The target is a DUF427 domain-containing protein from an unclassified Marinomonas: MLKKAPGFIDNPLHKIVITPSNTTAKVSYEGHVIAMSSHLLILDEAGLSKVVYIPVKDIKMSLLAENQHKTYCPYKGHASYWSLMLEKKTIENLAWGYKSPFLECESLINHLAFYQNKVEIELIG

The starting binder is a 121-residue nanobody: QVQLVETGGGLVQPGGSLRLSCAASGFTFSKNAMGWARQVPGKGLEWVSYIWIDGKANYQDSVKGRFTISRDNAKSTVYLQMNSLKPEDTAVYYCATEKGTSDPSDYSRSWGQGTQVTVSS

Here is the predicted structure of the unmutated complex.
């Protein structure tokens, strides 16, 4: 059972909108395709840049390793982090996701987002 | 260091108007949402208004139609225009920002020192 976000109790004027999108996203790093999906969630929060969340089933998880890094958001929950593991290179903490998000963001379960400054994210169509 | 400095408070009669200003520094103002909250004497803190980076705003029901939040990115300043003031609007008003909400790294909330608004005849 997911808990109600304490952030929204404390600041009910804060707003998160999560919208499904059938636009295709391709995530890559130096030519390595990490993810490709047409089943996106677009998170829009407080007028910040929109964030693309991609279903884990559309991500090449064999290239990623979860680590012990965690952060906390009072609106979304505790974020877990993944690094990209290439043969001779590791790109630390390039993706995050919420394994047990707060209730208001429950749709983010089984999705990851990627840092735009660490990967190439291409939206097609 | 995030710094938020409120000005514009004071004593005003019921039905009057005040304009609060909040000068911000120590972060990229244009990429952060801004808000106003108030501390009514003997009560908890309550959010009054919130403005997103695209200029969309939200208001507590009790102030809708009377208060207007706005921002000037060139001056790194957020404003609260308060019209038709009532005695129940008496409070210390705080400017605030939240950081790291869409990107979960380094979530934090910062407050100013507050400015007193007193609505009394």
């Amino acid at each position: 059972m997911l808990k109600k976000a304490p952030g929204f109790i404390d600041n009910p004027l804060h707003k998160i909108v999560i919208t499904p999108s059938n636009t295709t996203a391709k995530v890559s790093y130096e030519g390595h395709v990490i993810a490709m999906s047409s089943h996106l969630l677009i998170l829009d929060e407080a007028g910040l840049s929109k964030v693309v969340y991609i279903p884990v089933k559309d991500i090449k998880m064999s290239l990623l390793a979860e680590n012990q890094h965690k952060t906390y958001c009072p609106y979304k929950g505790h974020a877990s982090y993944w690094s990209l593991m290439l043969e001779k290179k590791t790109i630390e903490n390039l993706a995050w996701g919420y394994k047990s998000p707060f209730l208001e963001c429950e749709s983010l379960i089984n999705h990851l987002a990627f840092y735009q400054n660490k990967v190439e994210i291409e939206l097609i169509g | 260091q995030v710094q938020l400095v409120e000005t514009g408070g004071g004593l005003v009669q019921p039905g009057g108007s005040l304009r609060l200003s909040c000068a911000a520094s120590g972060f990229t103002f244009s990429k952060n949402a801004m808000g106003w909250a108030r501390q009514v004497p003997g009560k908890g803190l309550e959010w009054v208004s919130y403005i997103w980076i695209d200029g969309k705003a939200n208001y507590q029901d009790s102030v809708k139609g009377r208060f207007t939040i706005s921002r000037d990115n060139a001056k790194s300043t957020v404003y609260l225009q308060m019209n038709s003031l009532k005695p129940e609007d008496t409070a210390v008003y705080y400017c605030a920002t939240e950081k790291g909400t869409s990107d979960p790294s380094d979530y934090s909330r910062s407050w100013g020192q507050g400015t007193q608004v007193t609505v009394s005849s």

With each chain numbered sequentially, the site includes target loops around Leu13, Gly47 and Tyr75, and strand residues such as Glu45 and Trp96. The binder's CDR2 meets the first two loops, while CDR3 reaches the third and the strands. All structures and effects described here are computed predictions, unverified by experiment. Each variant is made from the best design so far, the baseline.

## S105F

Binder Ser105, in CDR3, only grazes target Thr71 and Tyr81. Suppose someone claims that S105F makes a better binder. Do you agree?

You should disagree; it is predicted to bind worse. No reliable bound arrangement emerges, so we can only suspect that a large hydrophobic ring suits this edge of the site poorly.

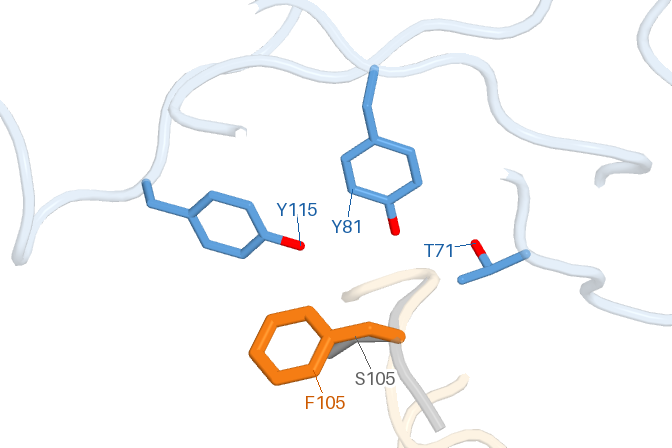
S105F near target Thr71, Tyr81 and Tyr115, with the old side chain gray, the new one orange and target residues blue. Only one of the repeated predictions is pictured each time, with dashes for its possible hydrogen bonds; the text counts only contacts that most of the models share.

## P104K

Binder Pro104 rests against target Trp96. Should P104K go into an affinity-maturation round?

No; it is predicted to undermine binding severely, and the complex cannot be placed with confidence. A flexible, charged lysine is probably a poor replacement for a compact ring against tryptophan.

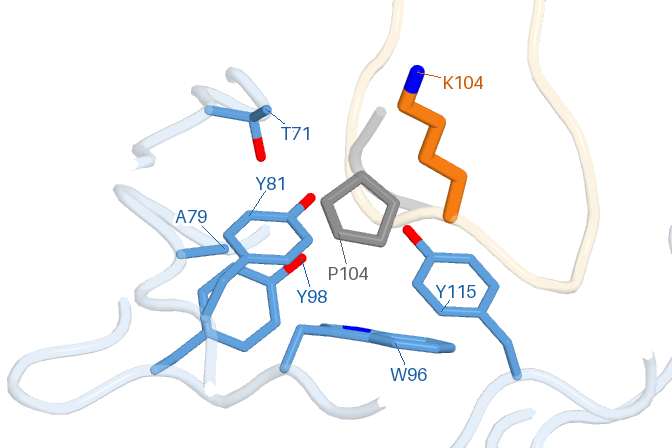
P104K among target Tyr81, Trp96, Tyr98 and Tyr115.

## Y50N/D103T/S105E

Binder Tyr50 lies against target Leu13, binder Asp103 meets target Tyr115, and binder Ser105 is peripheral. Is Y50N/D103T/S105E better than the baseline, worse, or the same?

Better, by prediction, and it becomes the baseline. Binder Asn50 hydrogen-bonds to the backbone of target Leu13, while binder Asn58 loses its bond and packing there. Binder Thr103 still meets target Tyr115, and binder Glu105 makes only glancing contact. The small amide may suit an exposed backbone, but no substitution can be credited alone.

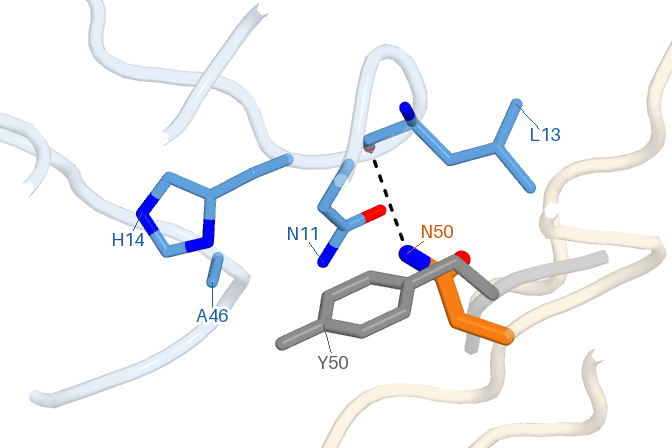
Y50N beside target Asn11, Leu13 and His14.

## W52A/G100R/D106S

Binder Trp52 covers target Lys15, Ala46 and Gly47; binder Gly100 and Asp106 brush target Cys73 and Thr71, respectively. Does W52A/G100R/D106S reduce affinity?

Yes, predicted affinity falls sharply. With three changes and no dependable structure, the cause stays open.

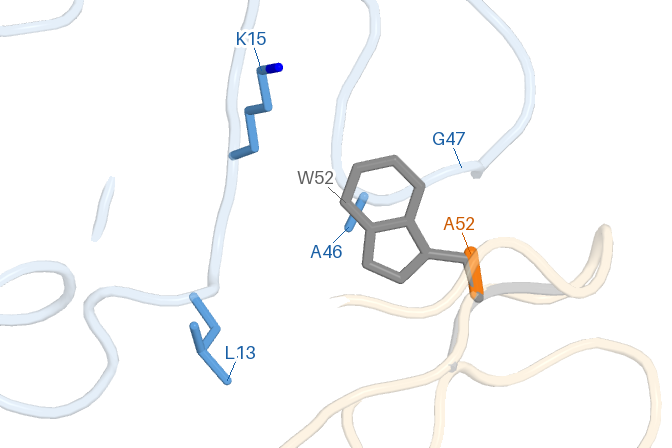
W52A, laid onto the baseline pose, near target Lys15, Ala46 and Gly47.

## N50Y/S102Y/Y107S

Binder Asn50 bonds to target Leu13, binder Ser102 nestles against target Glu45 and Leu48, and binder Tyr107 leans on target Pro74. Would you agree that N50Y/S102Y/Y107S beats the baseline?

The prediction disagrees: binding is far worse, with no trustworthy pose. Crowding at binder position 102 or the loss of a ring against the target proline could each contribute.

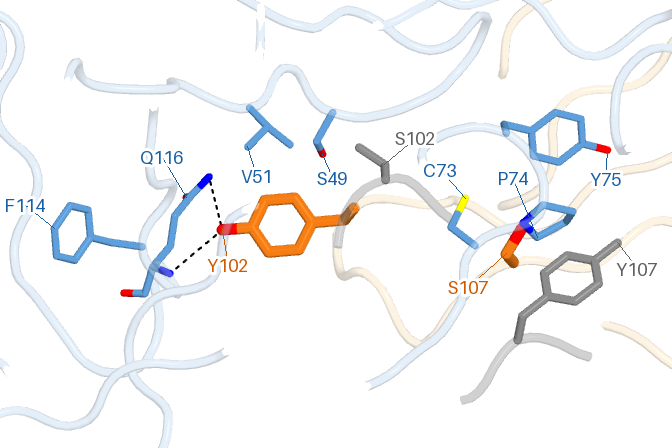
S102Y and Y107S with target Ser49, Val51, Pro74 and Tyr75.

## Y107F

Y107F removes only the hydroxyl from the binder ring that meets target Pro74. Does it belong in a maturation round?

It is optional; predicted binding is about the same, and the baseline keeps tyrosine. Binder Phe107 retains the proline contact and forms a backbone-to-backbone hydrogen bond with target Tyr72. Elsewhere, binder Thr103 and Pro104 gain packing, while binder Asn50, Ile53 and Thr101 lose contacts. The hydroxyl appears dispensable.

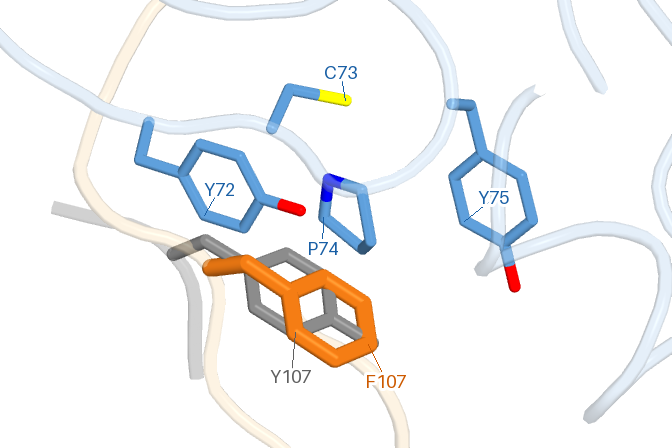
Y107F beside target Tyr72, Pro74 and Tyr75.

## W52A/S102G/E105N

Binder Trp52 spans target Lys15, Ala46 and Gly47, binder Ser102 bonds through its backbone to target Glu45, and binder Glu105 skims target Thr71, Tyr72 and Tyr81. Is W52A/S102G/E105N better, worse, or the same?

Far worse in the prediction, which settles on no convincing complex. Glycine might loosen CDR3, though its effect is not isolated.

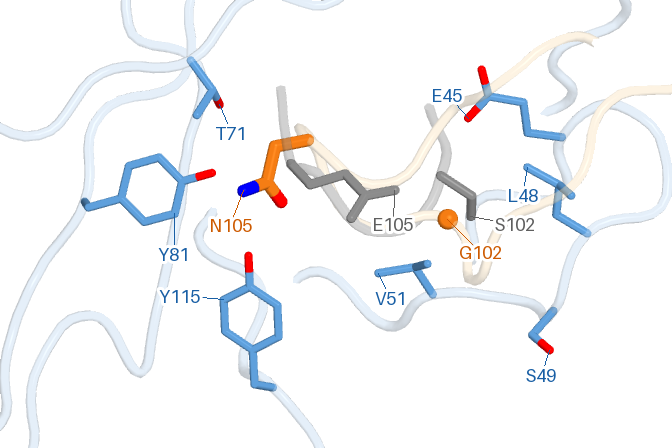
S102G and E105N with target Glu45, Leu48, Thr71 and Tyr81.

## W52F/G100W/Y107L

The rings of binder Trp52 and Tyr107 meet the target's Gly47 loop and Pro74, respectively, while binder Gly100 just reaches target Cys73. Does W52F/G100W/Y107L lower affinity?

Yes, computed affinity drops steeply. There are no reliable contacts to explain it, although tryptophan may be hard to fit where glycine sits.

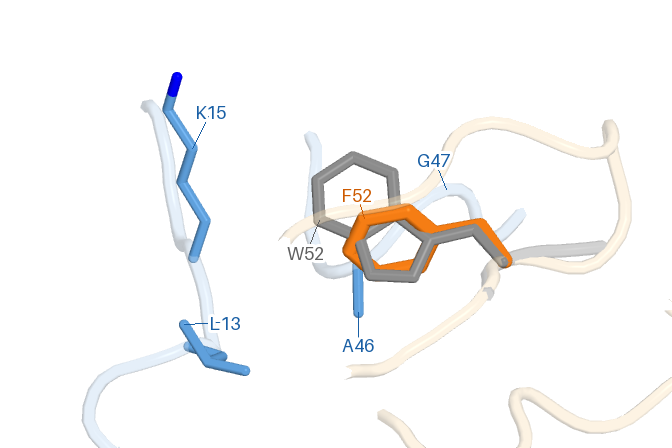
W52F, superimposed on the baseline pose, near target Lys15, Ala46 and Gly47.

## W52A/N58I/G100R

Binder Trp52 presses on target Lys15, Ala46 and Gly47; binder Asn58 and Gly100 lightly touch target Leu13 and Cys73, respectively. Someone calls W52A/N58I/G100R the better binder. Agree or disagree?

Disagree; it is expected to bind far worse, and its placement is uncertain. Arginine may be too bulky for the glycine's position, but the substitutions cannot be separated here.

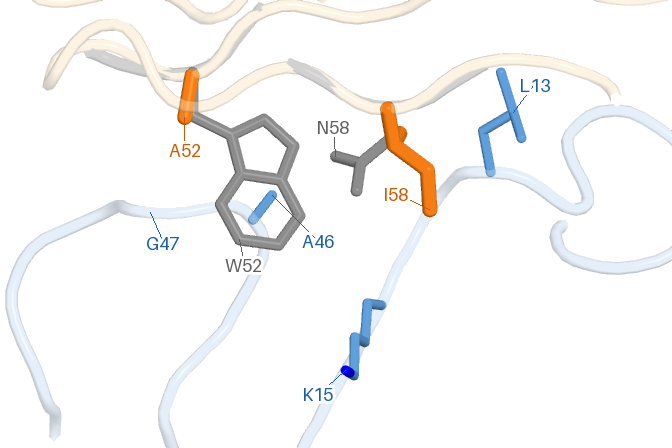
W52A and N58I, laid onto the baseline pose, with target Leu13, Lys15 and Gly47.

## E105P

Binder Glu105 has only slight contact with target Thr71, Tyr72 and Tyr81. Should E105P be taken into maturation?

No; modelled binding suffers greatly, leaving no credible pose. Proline restricts the backbone and removes its amide hydrogen, so placing one directly after binder Pro104 may distort the loop.

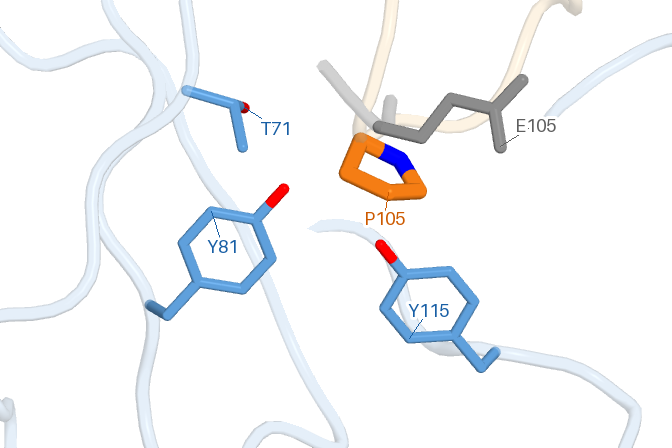
E105P near target Thr71, Tyr81 and Tyr115.

## W52A/T101L/E105P

Binder Thr101 rests on target Tyr75 and bonds through its backbone to target Lys76. Binder Trp52 meets the target's Gly47 loop, and binder Glu105 sits at the rim. Is W52A/T101L/E105P better, worse, or unchanged?

It is predicted to be far worse, with no dependable complex. E105P is damaging alone and could suffice, so we learn little about its companions.

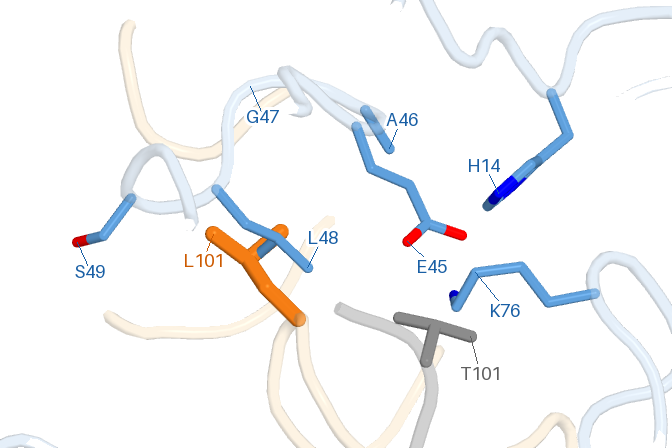
T101L, superimposed on the baseline pose, among target His14, Glu45 and Lys76.

## W52A

Now consider W52A alone, trimming the binder ring that covers target Lys15, Ala46 and Gly47. Does it reduce affinity?

No, it raises predicted affinity greatly and becomes the baseline. Binder Ala52 keeps only the contact with target Gly47, but binder Ile53 gains a backbone-to-backbone hydrogen bond to that glycine, and binder Thr101 now meets target His14. Removing bulk probably lets the two backbones approach. The earlier losses involving W52A therefore likely reflect its companions, or the combinations.

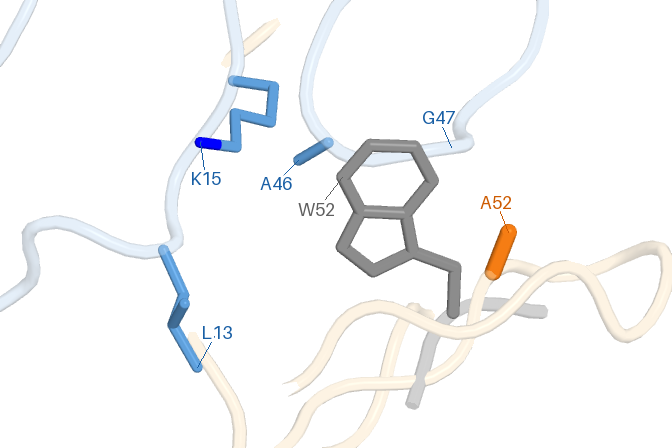
W52A beside target Lys15, Ala46 and Gly47.

## N58L/S102G/T103D

Binder Asn58 grazes target Leu13 and Lys15, binder Ser102 fits against target Glu45 and Leu48, and binder Thr103 meets target Tyr115. Do you agree that N58L/S102G/T103D improves on the new baseline?

You should not; computed binding is far worse, and the pose is unresolved. Both variants containing S102G fare badly, which suggests, without proving, that the serine matters.

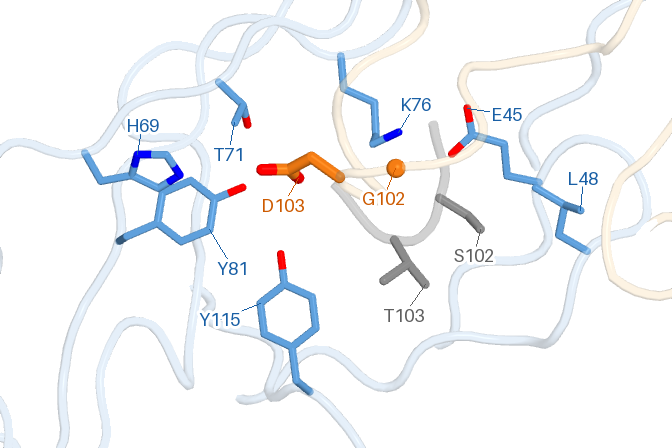
S102G and T103D, laid onto the baseline pose, with target Glu45, Leu48 and Tyr115.

## N50Y/G100A/R109Q

Binder Asn50 and Arg109 hydrogen-bond to the target's Leu13 backbone and Tyr75, respectively; binder Gly100 brushes target Cys73. Should N50Y/G100A/R109Q enter a maturation round?

No; it is predicted to weaken binding greatly. Binder Tyr50 meets target Leu13 and bonds to target His14, and binder Ala100 touches target Leu48, but binder Gln109 has no steady partner. Despite other gains, binder Ala52 and Ile53 lose their packing and backbone bond with target Gly47. Perhaps renewed bulk in CDR2 pushes that loop away, though losing arginine may also matter.

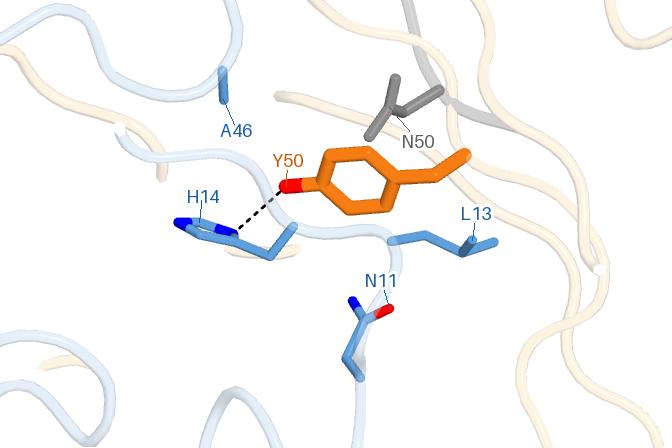
N50Y near target Asn11, Leu13 and His14.

## A52N/G100Q/S102E

Three small binder residues, Ala52, Gly100 and Ser102, sit by target Gly47, Cys73 and Glu45, respectively. Is A52N/G100Q/S102E better, worse, or the same?

Far worse, by prediction, with no reliable arrangement. All three grow, so crowding is plausible, and the new glutamate may repel target Glu45.

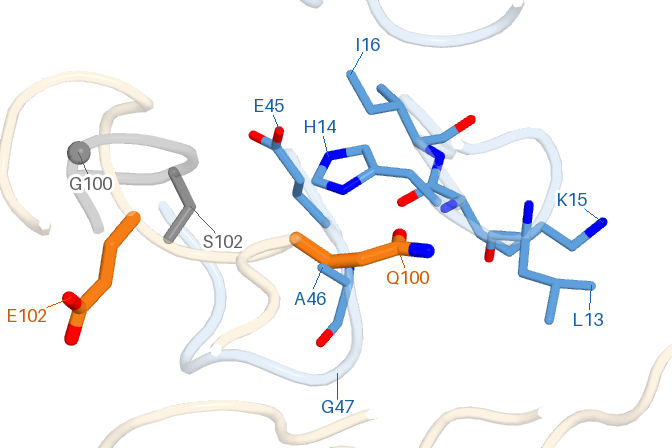
S102E and G100Q, superimposed on the baseline pose, with target His14, Lys15 and Glu45.

## P104Y

Binder Pro104 lies against target Trp96, and its backbone now bonds to target Tyr115. Does P104Y cost affinity?

Yes, the predicted loss is large, and no pose is convincing. Since lysine also fares badly here, proline's compact shape and backbone constraint probably both matter.

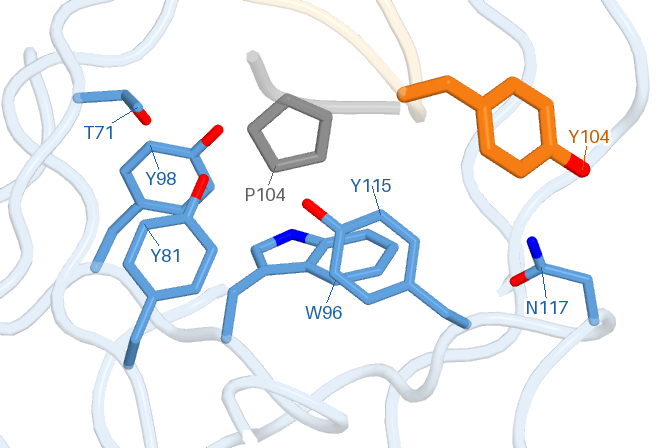
P104Y, laid onto the baseline pose, among target Tyr81, Trp96 and Tyr115.

## What this target wants

The best design carries Y50N/W52A/D103T/S105E and is predicted to bind far better than the start: QVQLVETGGGLVQPGGSLRLSCAASGFTFSKNAMGWARQVPGKGLEWVSNIAIDGKANYQDSVKGRFTISRDNAKSTVYLQMNSLKPEDTAVYYCATEKGTSTPEDYSRSWGQGTQVTVSS

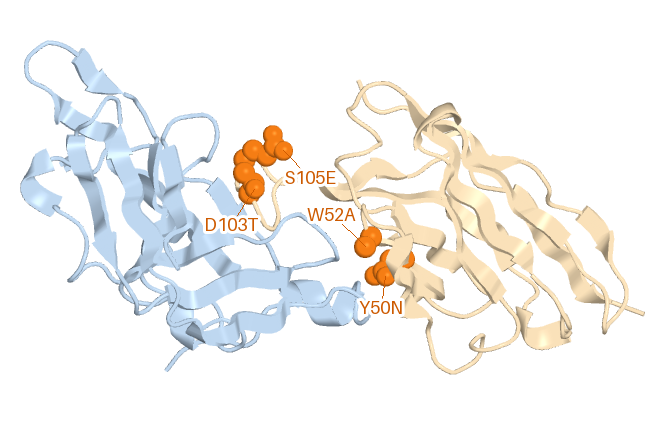
The final complex, with the target pale blue, the binder pale orange and the side chains of Y50N/W52A/D103T/S105E as orange spheres.

The modelled interface is moderately confident. The predictions favor a CDR2 that reaches the target's backbone: alanine at binder position 52, the clearest gain, with binder Ile53 bonding to target Gly47. Binder Asn50 bonds to the backbone of target Leu13, though its benefit is never isolated. The binder's framework Trp47 adds contacts with target Asp10, Asn11 and Leu13.

In CDR3, they favor binder Pro104 against target Trp96, probably a small serine at binder position 102 beside target Glu45, and either tyrosine or phenylalanine at binder position 107 against target Pro74. Binder Glu98, Thr101 and Arg109 gather around target Tyr75, and binder Thr103 meets target Tyr115.

They discourage lysine or tyrosine at binder position 104, and phenylalanine or proline at 105. Replacing binder Gly100 or Ser102 also looks risky, although that evidence comes only from combined substitutions.